# Fitting a minibinder to a thioesterase domain

The surface this binder covered had two parts: the exposed edge of a β-sheet and, beside it, a short helix bearing hydrophobic side chains. It belonged to a thioesterase domain-containing protein from Hyphomicrobiales.

The target sequence: MAERSMNEVTRTVEMNVPFRDVDMNGQVFLGSYISYAESVLATFWSSRPQLEDEPLYIASKLTCILHRPLHYDERVVFTASVDKIGVRSVGFIIAADIGDERSAEVEIILQARSREDRSPVPLPEDTRDWLYGFVD

The 63-residue starting binder: FSNPNIVEIKAEVEIDGNTVKITITIDAKTGRVKVEAEVKDVKSLARLYRLVDELYEEALQRL

Predicted starting complex, target first:
């Protein structure tokens, strides 16, 4: 199993919570967690093998679990990983950690669809092979 | 005071002509929050984020 572009793949994003993303109590808006996770996933996903005529990838399910609120000016690390690889779908986990403490997990499931009629289609083999490099 | 520890709000809304189902569950005892969204062919999730925040605020009012 080879990770041909591991040094170019961004799985982890470190950030400080900006003031504009917190409510009056200094806690991050719940929607902001989801937005951060989606952005981290988008960056990670963009590193997949570029294939002609690849399927459309459509988010079908999103789950966010908040264990500990993230507060203004805290330093958070988001880490993307592949949770499970189906025939026609892939599930990702984006974890938000402050030091050793888990603040949140976001699961995002993408479904592969035909560009012609939007019907479910199998993941391309090269894409599946690439994804297996990130299963934890 | 004493109340149920679990509050759940469900909403079904249309985004980009597609139905989005959102469930927010709050465990008042632990503070744990769970958001589940079933999404179909939507072009952007930005409206979802705002809806999640609105529903979360409503759920807090029911505690």
């Amino acid at each position: 199993m080879a990770e041909r572009s591991m040094n170019e793949v961004t799985r982890t994003v470190e950030m400080n919570v900006p003031f504009r993303d917190v409510d009056m109590n200094g806690q991050v808006f719940l929607g902001s967690y989801i937005s951060y996770a989606e952005s981290v996933l988008a960056t990670f996903w963009s590193s997949r093998p570029q294939l002609e005529d690849e399927p459309l990838y459509i988010a079908s399910k999103l789950t966010c679990i908040l264990h500990r609120p993230l507060h203004y000016d805290e330093r958070v690390v988001f880490t993307a990983s592949v949770d499970k690889i189906g025939v026609r779908s892939v599930g990702f986990i984006i974890a938000a950690d402050i030091g050793d403490e888990r603040s949140a997990e976001v699961e995002i499931i993408l479904q592969a669809r035909s560009r012609e009629d939007r019907s479910p289609v199998p993941l391309p083999e090269d894409t599946r092979d690439w994804l297996y490099g990130f299963v934890d | 005071f004493s109340n149920p520890n679990i509050v759940e709000i469900k909403a079904e809304v249309e985004i980009d002509g597609n139905t989005v189902k959102i469930t927010i569950t709050i465990d008042a005892k632990t503070g744990r929050v769970k958001v589940e969204a079933e999404v179909k062919d939507v072009k952007s999730l930005a409206r979802l984020y705002r809806l999640v925040d609105e529903l979360y605020e409503e759920a807090l009012q029911r505690l």

The structures and changes in binding described here were all predicted, and none was measured.

The binder's third strand ran along target residues S60 to L66, while its helix lay over target F29 to E38. Each candidate was built on the baseline, the best design up to that point, and compared with it. Replacements always refer to the binder.

## Along the strand and helix

The first candidate combined V39T and V52I. Binder V39 had rested against target A59 and S60, and V52 against target L30 and I34. With these replacements, predicted binding stayed about where it was. T39 kept the backbone hydrogen bond to target S60 but lost the packing, while I52 met the same partners as valine. The baseline stood.

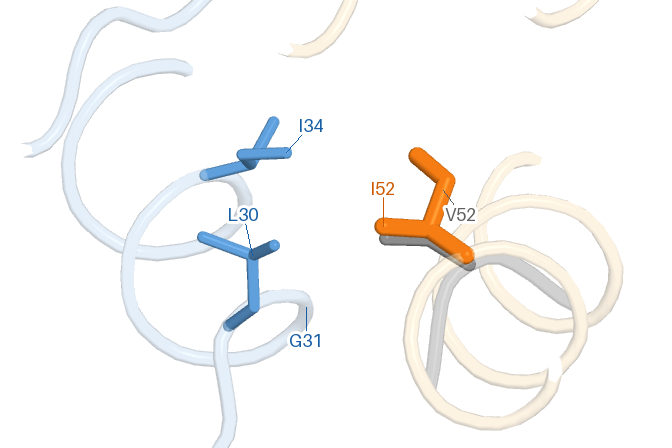
V52I beside target L30, G31 and I34, with the old side chain in gray, the new one in orange and target residues in blue. These views use one predicted model apiece and draw its polar contacts as dashes; the text follows the consensus of the predictions, so the two can differ.

Next came R32S and E38A. Binder R32 had lain against target I65, and binder E38 had only brushed target S60. Think of this pair as a predicted downgrade. S32 merely grazed target L66 and H67, so losing arginine's long cover over I65 was a plausible cause.

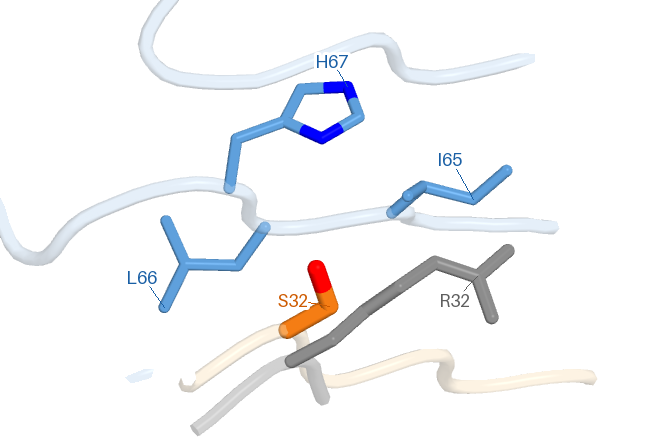
R32S with target I65, L66 and H67.

G31F, R32F and V33A changed consecutive strand residues. The glycine had grazed target L66, the arginine had covered target I65, and the valine had touched target L30 and L66, pairing with the latter's backbone. Predicted binding deteriorated sharply, and the binder could not be placed reliably. Bulk in place of glycine may have distorted the strand's beginning, though any of the three could have contributed.

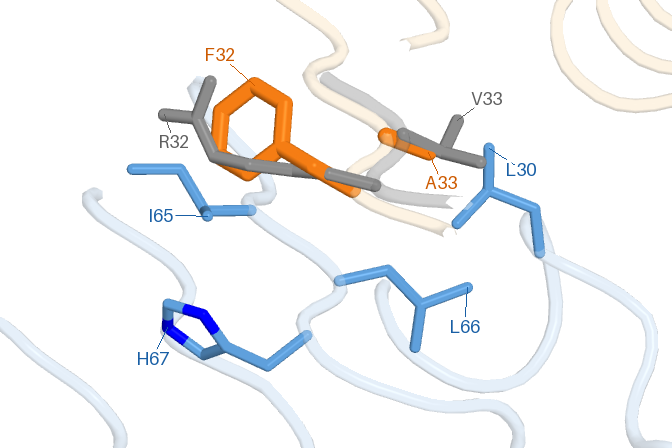
V33A and R32F near target L30, I65, L66 and H67.

Another candidate carried E38M, L45F and Y56F. Binder E38 had skimmed target S60, L45 had skimmed target E38 and L62, and Y56 had leaned on target L30. When these changes were made, modelled binding held level. M38 reached target K61, F45 met target E38, and F56 stayed on target L30, which binder V33 no longer touched. The added contacts earned no promotion.

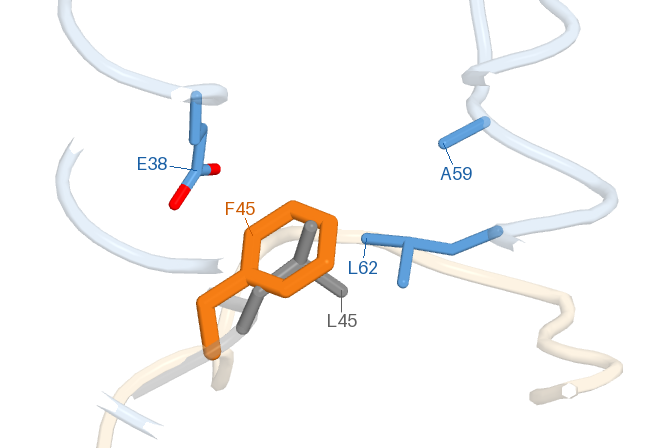
L45F with target E38, A59 and L62.

## The helix and the loop before it

R47P and Y49K both fell in the binder's helix. R47 had had no steady partner, whereas Y49 had covered target G31, I34 and S35 and hydrogen-bonded to target E38. This pair counted as a predicted upgrade and became the baseline.

P47 made no lasting contact, and K49 lay against target G31 and S32. Binder V35 now touched target C64, V52 touched target G31, and L45 formed a backbone hydrogen bond to target E38. Proline can suit a helix's first turn, so the helix may have seated better, but neither replacement was tested alone.

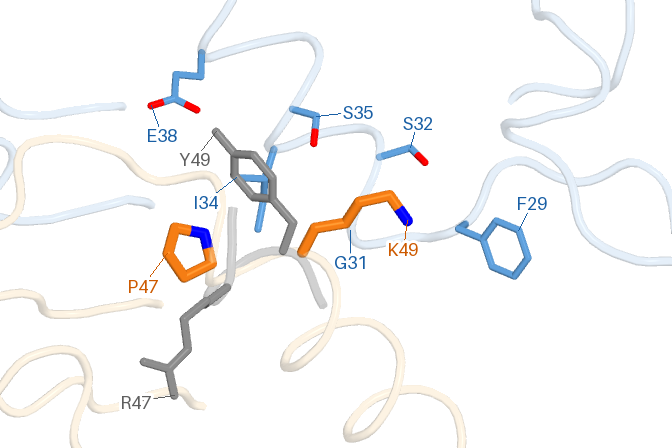
Y49K and R47P, with target F29, G31, S32, I34, S35 and E38.

V33T, A37S and D53E followed. V33 had contacted target L30 and L66, A37 had paired with target L62, and D53 had touched target F29 while hydrogen-bonding to the backbone of target L30 and G31. Computed binding deteriorated greatly. Strand pairing survived, but T33 lost target L30 and E53 lost the hydrogen bonds. Glutamate was perhaps too long to cap the start of the target's helix, where backbone NH groups lie exposed.

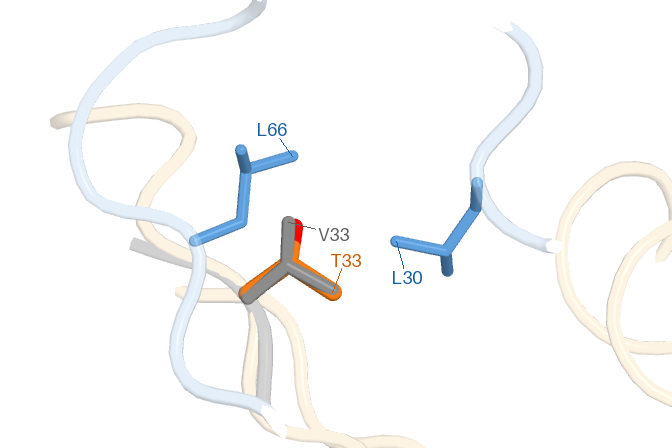
V33T beside target L30 and L66.

Then came L45R, A46E and Y56L. L45 had touched target E38 and I108, both L45 and A46 had made backbone hydrogen bonds to target E38, and Y56 had met target L30. With this set in place, predicted binding went down. L56 kept its partner and R45 formed a salt bridge with target E38, but both hydrogen bonds vanished. The bridge apparently could not repay the losses, and E46 may have been repelled by the target's glutamate.

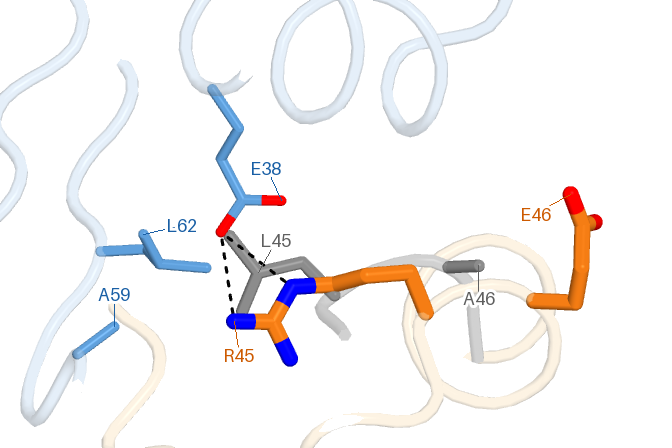
L45R and A46E near target E38, A59 and L62, with the old binder laid onto the new pose.

G31A, E36P and S44N replaced residues that had only grazed the target: G31 at L66, E36 at L62 and T63, and S44 at E38. They amounted to a large predicted downgrade, with no dependable binding pose. Such faint contacts could not explain it. Proline lacks the backbone NH a sheet relies on, and glycine allows unusual bends, so the binder's own shape may have suffered.

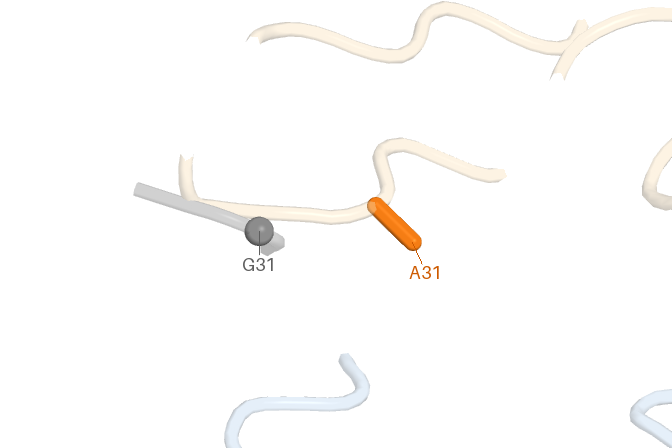
G31A, with the variant laid onto the earlier design's pose and no target residue near enough to draw.

The next pair was A46K and L48N. The backbone of A46 had bonded to target E38, and L48 had rested on target I34. Modelled binding deteriorated steeply. Neither new residue held a steady contact, and the binder shifted. A polar asparagine probably made a poor partner for isoleucine, although lysine could have shared the blame.

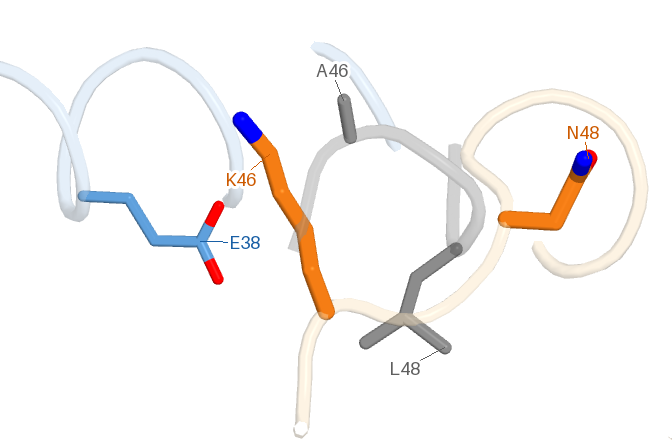
A46K and L48N near target E38, with the old binder laid onto the new pose.

## The paired strand and its surroundings

One candidate brought together V33Q, E36Y and K43L. V33 had touched target L30 and L66, E36 had brushed target L62 and T63, and K43 had lacked a steady partner. Once these were made, expected binding dropped. Y36 reached target K61 and L43 reached target I58 and R118, but Q33 kept only target L66. As with threonine, a polar side chain seemed ill suited to this spot between leucines.

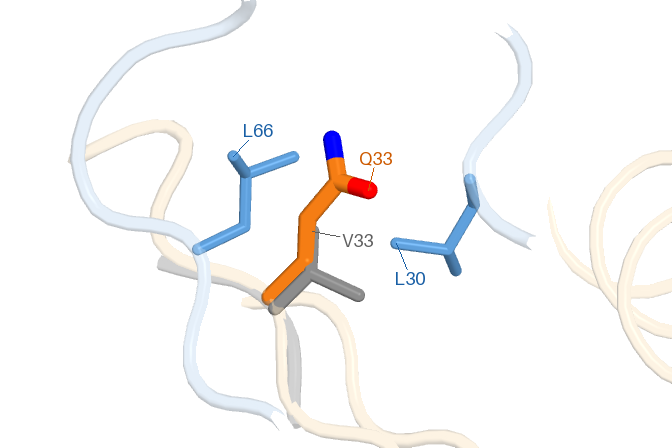
V33Q with target L30 and L66.

V35L, V39M and Y56H came next. V35 had contacted target L30 and C64, V39 target A59 and S60, and Y56 target L30. Think of this trio as a predicted upgrade, and it became the baseline.

L35 additionally reached target I34 and L62, M39 extended to target K61, and both kept their backbone pairing. H56 remained on target L30. The longer nonpolar side chains probably filled the interface better, with leucine spanning the target's helix and strand, though the credit belonged to the set.

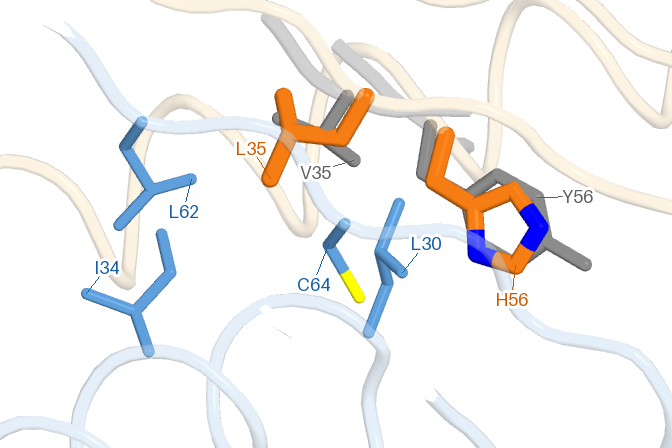
V35L and Y56H with target L30, I34, L62 and C64.

I24V, K43E and D53T were tried together. I24 had touched target L30, K43 had sat near the like-charged target R118, and D53 had touched target F29 and bonded to the backbone of target G31. Predicted binding remained comparable, leaving the baseline in place. V24 and T53 preserved those contacts, while E43 met target I58 and formed a salt bridge with target R118. Exposed bridges often yield little, and binder V33 and V52 each lost some packing.

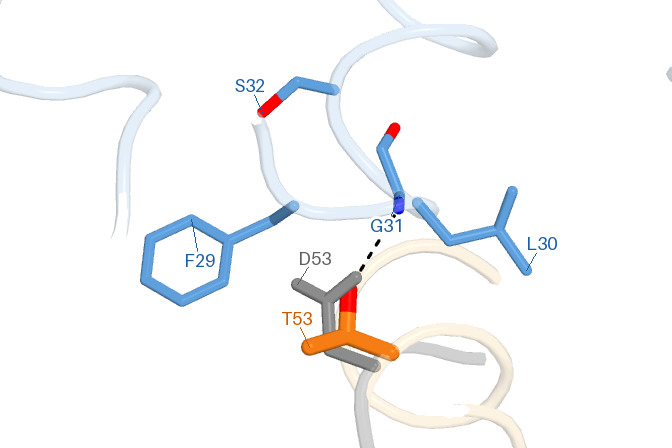
D53T beside target F29, L30, G31 and S32.

Another set was I24R, M39V and A46N. I24 had met target L30, M39 had lain along target A59, S60 and K61, and A46 had skimmed target E38. With these replacements, computed binding plunged, and no trustworthy pose emerged. Valine had served at position 39 before, so suspicion fell more on the other two, particularly a charge introduced beside target L30.

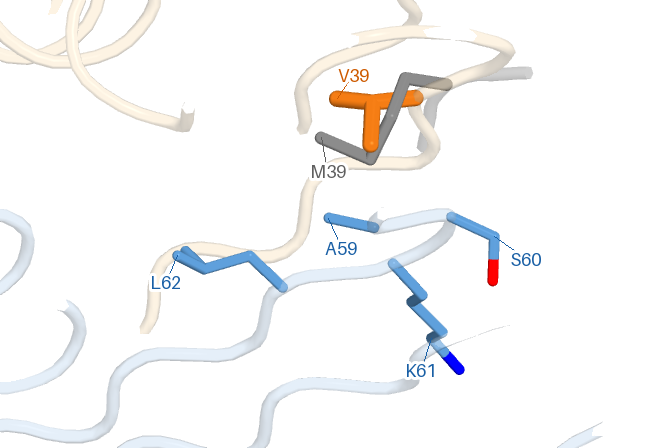
M39V with target A59, S60, K61 and L62.

## Between the target's helix and sheet

L35V, A37S and L45Y were next. L35 had spanned target L30, I34, L62 and C64, A37 had paired with target L62, and L45 had touched target I34, E38 and A59. The combination was a downgrade in predicted binding. S37 added a hydrogen bond to target L62, and Y45 reached that residue too but lost its backbone bond to target E38. V35 gave up target I34 and L62, consistent with leucine's reach being useful.

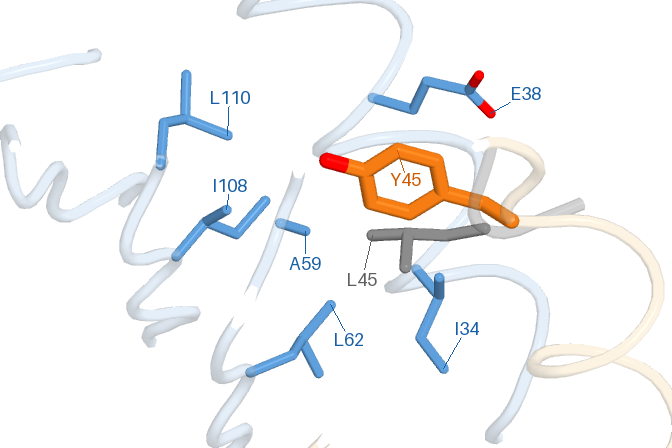
L45Y among target I34, E38, A59, L62, I108 and L110.

K49Y was then paired with D53T. K49 had lain against target G31 and S32, and D53 against target F29, with its bond to target G31. Modelled binding remained comparable, so the baseline stayed. Y49 recovered its original contacts, including the hydrogen bond to target E38, and T53 stood in for aspartate. Lysine therefore seemed dispensable, hinting that P47 had mattered in the earlier gain.

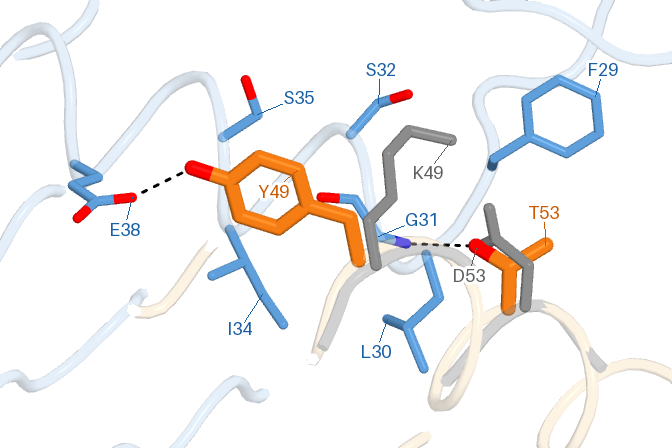
K49Y and D53T with target F29, L30, G31, S32, I34, S35 and E38.

E38D, K40W and D53S followed. Binder E38 had brushed target S60 and K61, K40 had brushed target I58, A59 and R113, and D53 had engaged target F29 and G31. When these were made, predicted binding stayed put, as did the baseline. D38 remained peripheral and W40 found no steady partner. S53 retained both contacts, suggesting that a short hydrogen-bond acceptor sufficed.

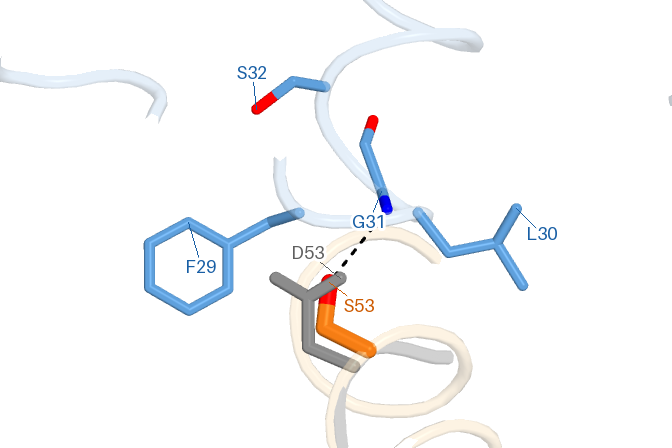
D53S beside target F29, L30, G31 and S32.

A37R came with K40Q and A46S. A37 had paired with target L62, while K40 and A46 had made only glancing contacts, the latter with target E38. Think of these as a large predicted downgrade. Q40 and S46 contributed little contact. R37 leaned on target L62 and formed a salt bridge with target E38, but binder L35 lost target I34 and L62, and V33 lost target L30. Arginine may have crowded the hydrophobic center.

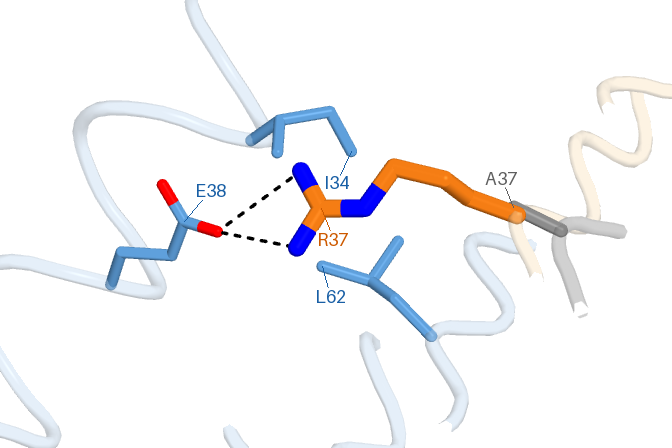
A37R with target I34, E38 and L62.

## What the target wanted

The best design carried V35L, V39M, R47P, Y49K and Y56H. Its modelled interface was confident, and it was predicted to bind far better than the start.

Its sequence: FSNPNIVEIKAEVEIDGNTVKITITIDAKTGRVKLEAEMKDVKSLAPLKRLVDELHEEALQRL

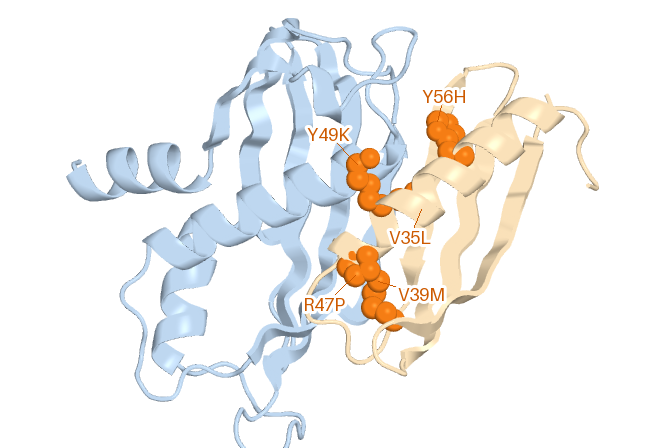
The whole final complex, with the target in pale blue, the binder in pale orange and side chains that differ from the start as orange spheres.

The predictions favored an intact strand, with binder positions 33, 35, 37 and 39 pairing with target L66, C64, L62 and S60. They favored nonpolar side chains there: valine at 33, leucine at 35, a small alanine at 37 and methionine at 39. Binder I24, L45 and V52 extended the hydrophobic cover over target L30 and I34, while R32 lay across target I65.

On the binder's helix, the predictions favored a short polar residue at 53 facing the backbone of target G31, and kept proline at 47. Position 49 accepted lysine or tyrosine, and position 56 several ring-bearing side chains against target L30.

Every candidate that replaced binder G31, V33, A37 or A46 was predicted to bind worse, though always with other changes present. The predictions argued against proline within the strand, polar side chains in the hydrophobic center, and giving up close packing for a salt bridge.